# Nanobody replacements against a cupin domain-containing protein

The binder covers the exposed face of a helix, and the loop leading into it, on a cupin domain-containing protein from Pseudomonadota. This surface combines acidic side chains with a hydrophobic patch. All structures and binding outcomes here are computer predictions, not measurements.

Target sequence: MTFETRLFDVGMDALRQSHLRNEQVFDLVPGQNKDIWQSFNAEGGVPFYPAPGSTLFRFFILSPPDEALTADDWEGIADQFFTQSGIEHCRVDTSRHPLMHATPTEDCVMLLSGHAQLILDKGEPVELRPFDVVRQRKTNHSWVNLGPGPAVFISLMHGVR

Starting nanobody sequence: QVKLQESGGGLVQPGESLTLSCAVSVRDSIIVETGWYRQAPGKQREMVASIKLRGKINYLDSVKGRFTVSRDNTKNTVKLQMNSLKPEDTAIYYCNARTFGGGTVKDYWGQGTQVTVSS

Backbone model:
Amino acid sequence: MTFETRLFDVGMDALRQSHLRNEQVFDLVPGQNKDIWQSFNAEGGVPFYPAPGSTLFRFFILSPPDEALTADDWEGIADQFFTQSGIEHCRVDTSRHPLMHATPTEDCVMLLSGHAQLILDKGEPVELRPFDVVRQRKTNHSWVNLGPGPAVFISLMHGVR
Amino acid sequence: QVKLQESGGGLVQPGESLTLSCAVSVRDSIIVETGWYRQAPGKQREMVASIKLRGKINYLDSVKGRFTVSRDNTKNTVKLQMNSLKPEDTAIYYCNARTFGGGTVKDYWGQGTQVTVSS
Repeated sequence: MTFETRLFDVGMDALRQSHLRNEQVFDLVPGQNKDIWQSFNAEGGVPFYPAPGSTLFRFFILSPPDEALTADDWEGIADQFFTQSGIEHCRVDTSRHPLMHATPTEDCVMLLSGHAQLILDKGEPVELRPFDVVRQRKTNHSWVNLGPGPAVFISLMHGVR
Repeated sequence: QVKLQESGGGLVQPGESLTLSCAVSVRDSIIVETGWYRQAPGKQREMVASIKLRGKINYLDSVKGRFTVSRDNTKNTVKLQMNSLKPEDTAIYYCNARTFGGGTVKDYWGQGTQVTVSS
């Protein structure tokens, strides 16, 4: 299943009249972040999260875990994820899931479609259904797709510190 | 997209050695396991040697101690050092990569390279 979103960029001219400035179409692909908008350029920053004071609007899609992969395979995938995303410093405690991470951000994350869990350091995993919203600040977490289809998330991330 | 290209096959005498090499080109995927399979005429393709992303290595029992698989992540190559070759090692040898990308696991195969050990 392929997902698509459109960004309509609206502005104001010199006479203070609103108008459509641009339209962009984005394909949403499982396993890839799709950054729709960011409030200012995050030069020299990590692509995974915005610089302090910047706000990032992002979609991400998770596929159900492939049962053919072993725990060792997932550890290797996680190693690559943290290295390639430039966020090894965000890997604070993966005892409950290899992809657990904490970013220096305050986030609102909504599940738009599918069925998912939020894994935290303590307590039972939090089951998420469409339109559930998670607000978090610098908290260690991981998202898990409970299947059977893709889990589609939208995230508003604000860099802090 | 994954592309695999084998090299290093040939005709040798029993007891001799060969080194197979596989050039691996990967985009938008993670290789979670890579290695070598072989297929002799009239037989099913069988795993010869594999190496997982974190370094775990598996060998077919009949080649253990004689064959060594290795991976060079800088050059994106996978090699199979084959020592003490026997006529029963005669087969087409295929490079394999098992990838994870876009949420799915896929297997990719090279075109194969012939190894013939004279009887």

Numbering is sequential along each chain, and replacements always refer to the binder. Initially, Ile30 and Val32 in the binder's first recognition loop, CDR1, rest on target Ile77. In CDR2, Lys52 forms a salt bridge with target Asp73, and Arg54 with target Asp72 and Asp79. In CDR3, Phe100 lies against target Leu69, Trp74 and Ile77.

## p.Leu53Ile/p.Thr104Gly

This candidate is predicted to bind far more strongly than the starting design and becomes the best design so far. In CDR2, Ile53 keeps leucine's contacts with target Gly76 and Gln80 and adds Ile77. In CDR3, Thr104 grazes target Asp66, whereas Gly104 grazes Ser63 and Pro64. Binder Ile30 and Phe100 gain target Phe81 and Leu99, respectively, although binder Val105 loses a backbone hydrogen bond. A branched side chain and a more flexible loop may together improve hydrophobic packing.

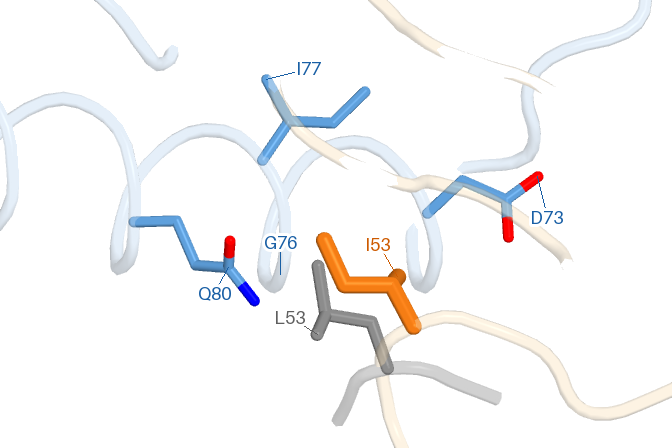
Binder p.Leu53Ile beside target Asp73, Gly76, Ile77 and Gln80, with the old side chain gray, the new one orange and target residues blue. Each close-up shows one of several predicted models, with close polar atoms joined by dashes; some don't hold up in repeat predictions, and the text doesn't count them.

## p.Asp28Arg/p.Arg54Pro/p.Gly102Ser

With these replacements, predicted affinity falls sharply, and no reliable pose emerges. Proline cannot reproduce Arg54's salt bridges, here to target Asp72 and Glu75. Serine may also disturb the backbone hydrogen bond between Gly102 and target Ser63, while Asp28 only brushes target Gly31. The best design so far stands.

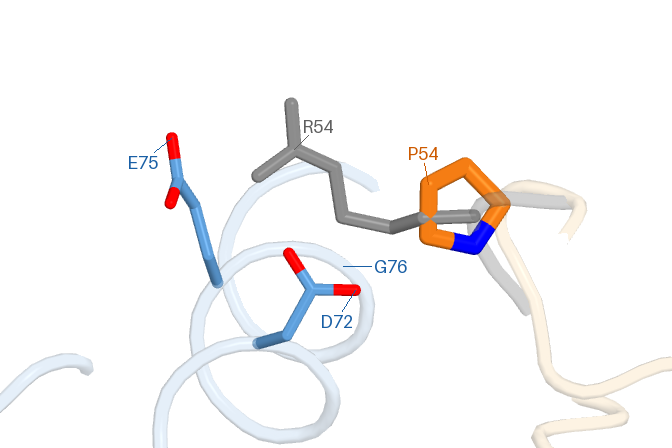
Binder p.Arg54Pro, laid onto the earlier pose, with target Asp72, Glu75 and Gly76.

## p.Ser29Leu/p.Ile57Leu

Introduced into the best design so far, this pair produces essentially no change in predicted binding and is not kept. Binder position 29 only skims target Gln84 as either serine or leucine, and position 57 has no persistent contact either way. Both appear too peripheral for these replacements to matter.

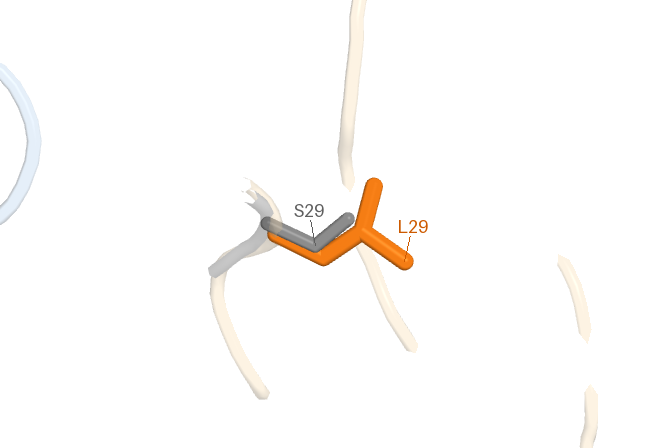
Binder p.Ser29Leu, with no target residue near enough to draw.

## p.Asp28Gly/p.Arg98Tyr/p.Gly103Arg

Following these replacements, the binder is expected to bind far less tightly, and the candidate is dropped. Its position on the target is uncertain. Beforehand, Asp28 brushes target Gly31, Arg98 has no lasting contact, and Gly103 skims the target loop from Ser63 to Asp66. These light contacts do not explain the loss.

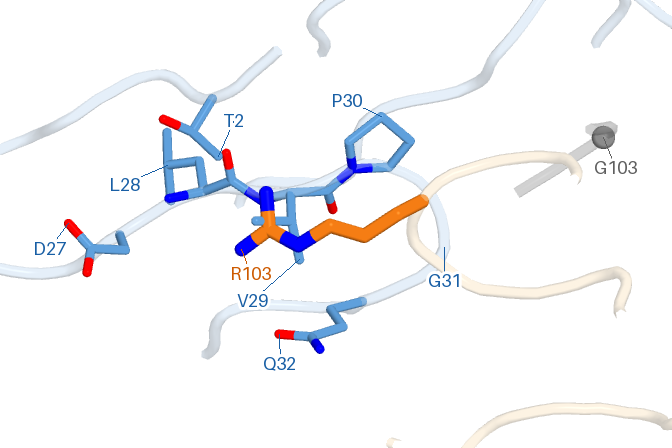
Binder p.Gly103Arg, laid onto the earlier pose, with target Thr2 and Asp27 through Gln32.

## p.Gly101Thr/p.Gly103Gln

The computed verdict on this pair is stabilizing for binding, and it becomes the best design so far. Both CDR3 glycines previously only graze the target. Thr101 now rests on target Pro30 and hydrogen-bonds to Ser63 and the Gly31 backbone. Gln103 lies against target Pro65, Trp74, Val144 and Asn145, hydrogen-bonding to the Asn145 backbone.

Binder Gly102 loses its bond to target Ser63, but binder Gly104 gains one, and binder Asp28 bonds through its backbone to target Gln32. Neutral polar side chains plausibly suit this region because it offers accessible backbone groups.

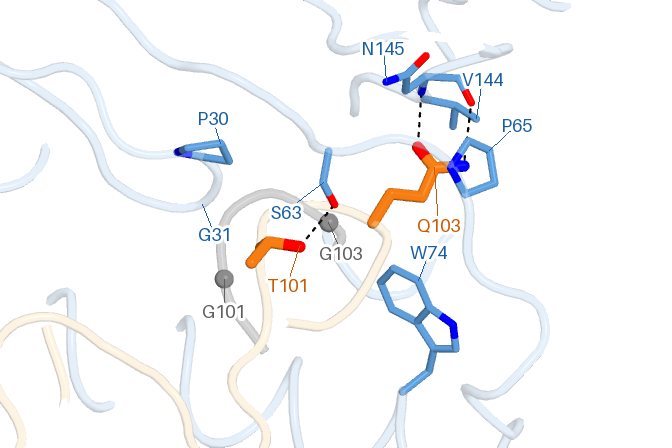
Binder p.Gly101Thr/p.Gly103Gln with target Pro30, Gly31, Ser63, Pro65, Trp74, Val144 and Asn145.

## p.Phe100Leu/p.Thr101Leu/p.Gly102Asp

This candidate probably binds much less strongly, according to the prediction, and is discarded. Leu100 keeps target Trp74 and Ile77 but loses the aromatic ring's reach to Leu69 and Leu99. Leu101 lacks threonine's hydroxyl and its hydrogen bonds. Asp102 improves on glycine's light contacts, touching target Leu62 and bonding to the Gly31 backbone, but this apparently cannot compensate.

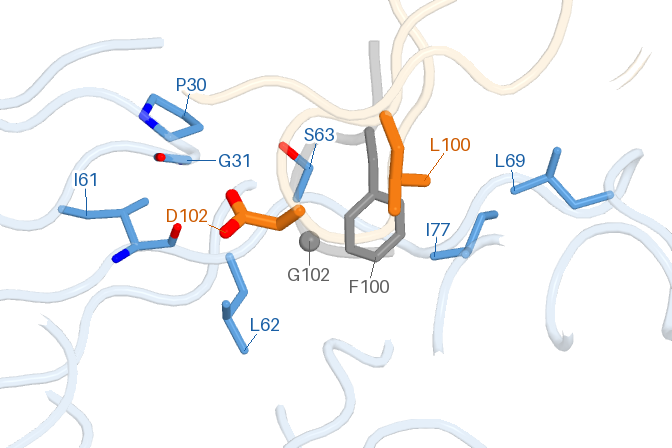
Binder p.Phe100Leu/p.Gly102Asp with target Pro30, Gly31, Ile61, Leu62, Ser63, Leu69 and Ile77.

## p.Asp28Ser/p.Val32Lys/p.Ile53Tyr

This candidate is modelled as binding far more weakly than the best design so far, which is retained. No dependable complex is obtained. Val32 and Ile53 both sit against target Asp73 and Ile77, where a long charged chain and a large ring may fit poorly. Asp28 bonds to target Gln32 through its backbone, so serine's effect is unclear.

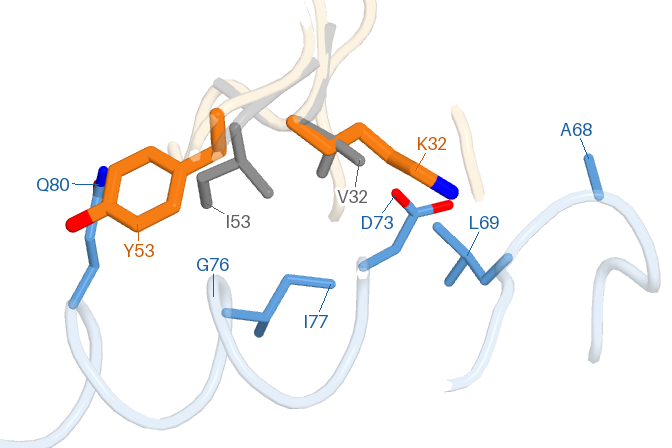
Binder p.Val32Lys/p.Ile53Tyr, laid onto the earlier pose, with target Ala68, Leu69, Asp73, Gly76, Ile77 and Gln80.

## p.Ser29Arg/p.Phe100Gly

Where these replacements are made, computed affinity drops steeply, and the candidate, which finds no convincing pose, is set aside. Arginine replaces a serine that hydrogen-bonds to target Gln32. Glycine removes the whole ring that covers target Leu69, Trp74, Ile77 and Leu99, which seems the likelier cause.

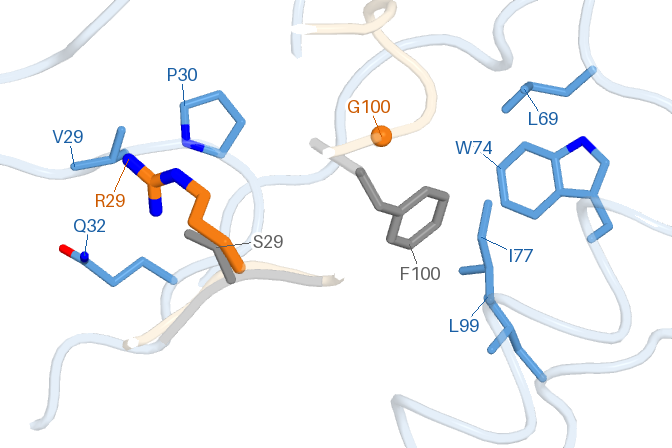
Binder p.Ser29Arg/p.Phe100Gly with target Val29, Pro30, Gln32, Leu69, Trp74, Ile77 and Leu99.

## p.Ser29Tyr/p.Val105Thr/p.Lys106Glu

Together, these replacements produce a gain in predicted binding, making this the best design so far. Tyr29 trades serine's hydrogen bond to target Gln32 for packing against it. Thr105, similar in shape to valine, keeps target Leu69 and adds a hydrogen bond to Asp66, so it seems suited to this partly polar site. Position 106 has no stable contact as lysine or glutamate. The individual contributions are unresolved.

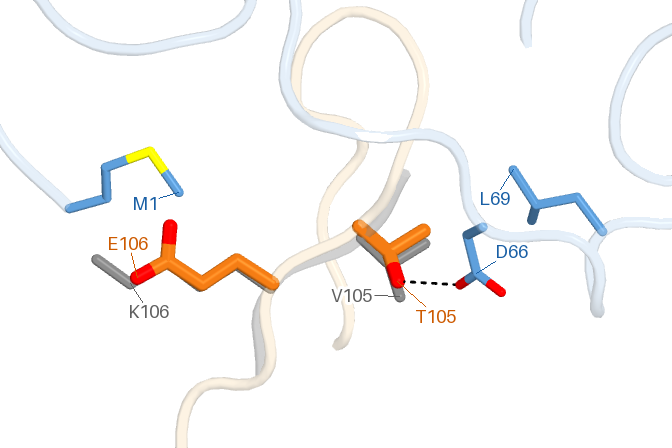
Binder p.Val105Thr/p.Lys106Glu with target Met1, Asp66 and Leu69.

## p.Phe100Lys/p.Gly102Trp

After this pair, the binder is expected to hold the target far less tightly, and neither replacement is kept. The pose is unresolved. Lysine would bring a charge to the hydrophobic site that Phe100 occupies among target Trp74, Ile77 and Leu99. Tryptophan may crowd target Gly31 and Ile61 through Ser63, which Gly102 only brushes.

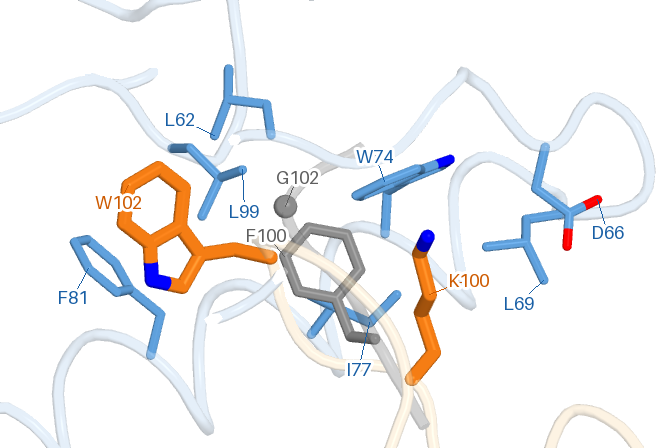
Binder p.Phe100Lys/p.Gly102Trp with target Leu62, Asp66, Leu69, Trp74, Ile77, Phe81 and Leu99.

## p.Ile53Ser/p.Thr105Trp

This pair is computed to be about neutral for binding, and the best design so far is unchanged. Ser53 gives up isoleucine's packing on the helix, merely skimming target Gly76 and Gln80. Trp105 loses the bond to target Asp66 but lies against Glu67 and Leu69 and bonds to the Ala68 backbone. A gain at one position may offset a loss at the other, or both may be tolerant.

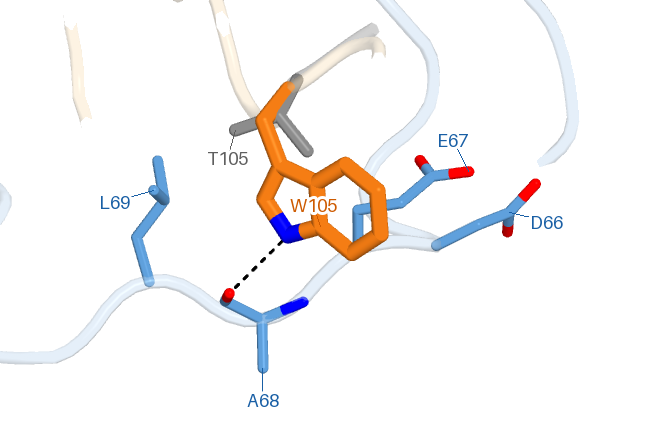
Binder p.Thr105Trp with target Asp66, Glu67, Ala68 and Leu69.

## p.Val32Ala/p.Gln103Ile

This candidate is likely, on the prediction, to bind far less strongly and is not adopted. Ala32 keeps target Ile77 but loses Asp73. Ile103 still touches target Pro65 and Val144, but glutamine's hydrogen bonds to Ser63 and Asn145 disappear. Binder Thr101 and Gly104 also lose backbone bonds, suggesting that the amide helps position the whole loop.

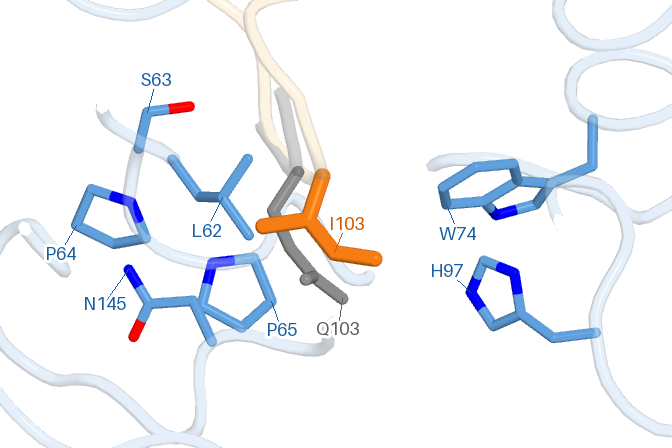
Binder p.Gln103Ile with target Leu62 through Pro65, Trp74, His97 and Asn145.

## p.Ile30Tyr/p.Thr101Tyr/p.Gln103Ile

Predicted binding is far weaker than for the best design so far, which stays in place. Tyr30 keeps isoleucine's helix contacts and adds target Gln84. However, Tyr101 exchanges threonine's bonds with target Gly31 and Ser63 for one with Gln32, and Ile103 leaves glutamine's site, only grazing target Met1 and Pro64. CDR3 appears to lose its polar anchoring.

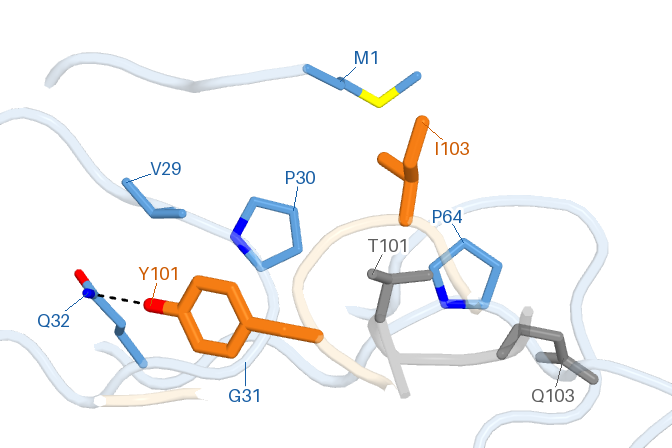
Binder p.Thr101Tyr/p.Gln103Ile, with the old binder laid onto the new pose, beside target Met1, Val29 through Gln32 and Pro64.

## p.Ile30Leu/p.Gly104Tyr

With this pair, modelled affinity declines greatly, and the earlier design is kept. Leu30 retains target Ile77 and Gln80 but loses Phe81. Tyr104 only brushes target Ser63, forfeiting glycine's backbone bonds to Ser63 and Pro64. Neighboring binder residues form new bonds, but binder Phe100 shifts from target Leu99 toward Leu69, suggesting a less favorable loop arrangement.

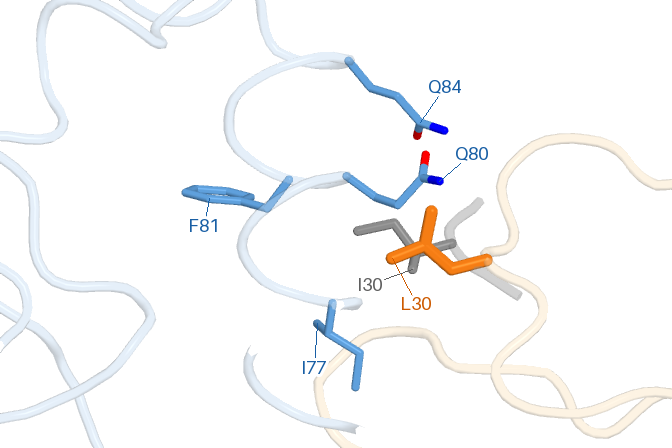
Binder p.Ile30Leu with target Ile77, Gln80, Phe81 and Gln84.

## p.Ile53Val/p.Phe100Asn/p.Gly104Leu

These replacements produce a large loss in predicted binding, leave no credible pose and are not carried forward. Valine shortens Ile53 on the target helix, asparagine puts a polar group in Phe100's hydrophobic site, and leucine adds bulk where Gly104 bonds to target Ser63 and Pro64. Since serine is tolerated at position 53 alongside Trp105, the CDR3 changes are the likelier causes.

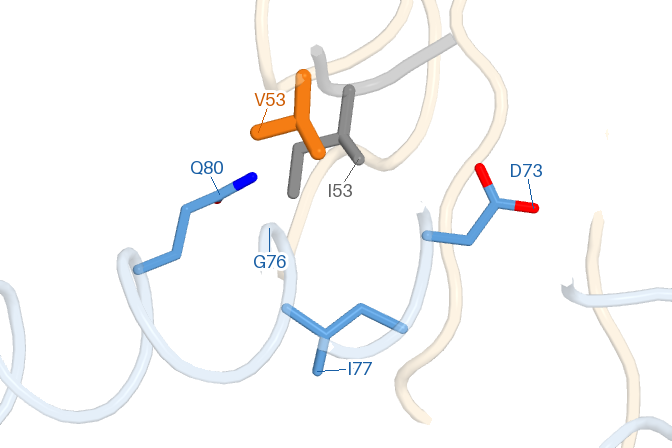
Binder p.Ile53Val with target Asp73, Gly76, Ile77 and Gln80.

## The best design overall

The best design carries p.Ser29Tyr/p.Leu53Ile/p.Gly101Thr/p.Gly103Gln/p.Thr104Gly/p.Val105Thr/p.Lys106Glu. It is predicted to bind far more strongly than the starting nanobody, with a confidently modelled interface.

Final sequence: QVKLQESGGGLVQPGESLTLSCAVSVRDYIIVETGWYRQAPGKQREMVASIKIRGKINYLDSVKGRFTVSRDNTKNTVKLQMNSLKPEDTAIYYCNARTFTGQGTEDYWGQGTQVTVSS

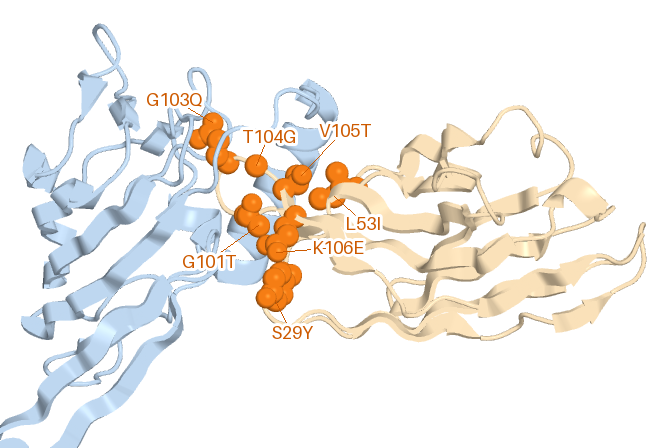
The final complex, with the target pale blue, the binder pale orange and side chains that differ from the start as orange spheres.

## What the target wants from a binder

Every candidate combines replacements, so preferences at single positions are inferences. On the target helix, the predictions favor binder Phe100 against Trp74, Ile77 and nearby Leu99, supported by branched hydrophobic side chains at Ile30 and Val32. Binder Lys52 and Arg54 supply positive charge for the helix's acidic residues.

Along the target loops, they favor neutral hydrogen-bonding side chains at binder Thr101 and Gln103, with glycine at 102 and 104, apparently letting the backbone approach target Ser63 and Pro64. Binder Ile53 and Thr105 fit well but can be replaced together, and positions 29 and 57 allow some variation.

The predictions argue against shrinking or charging binder position 100, putting hydrophobic side chains at 101 or 103, adding bulk at 102 or 104, and placing proline at 54. Binder Asp28 is also best retained, since every candidate replacing it is predicted to bind far more weakly, although its contacts do not show why.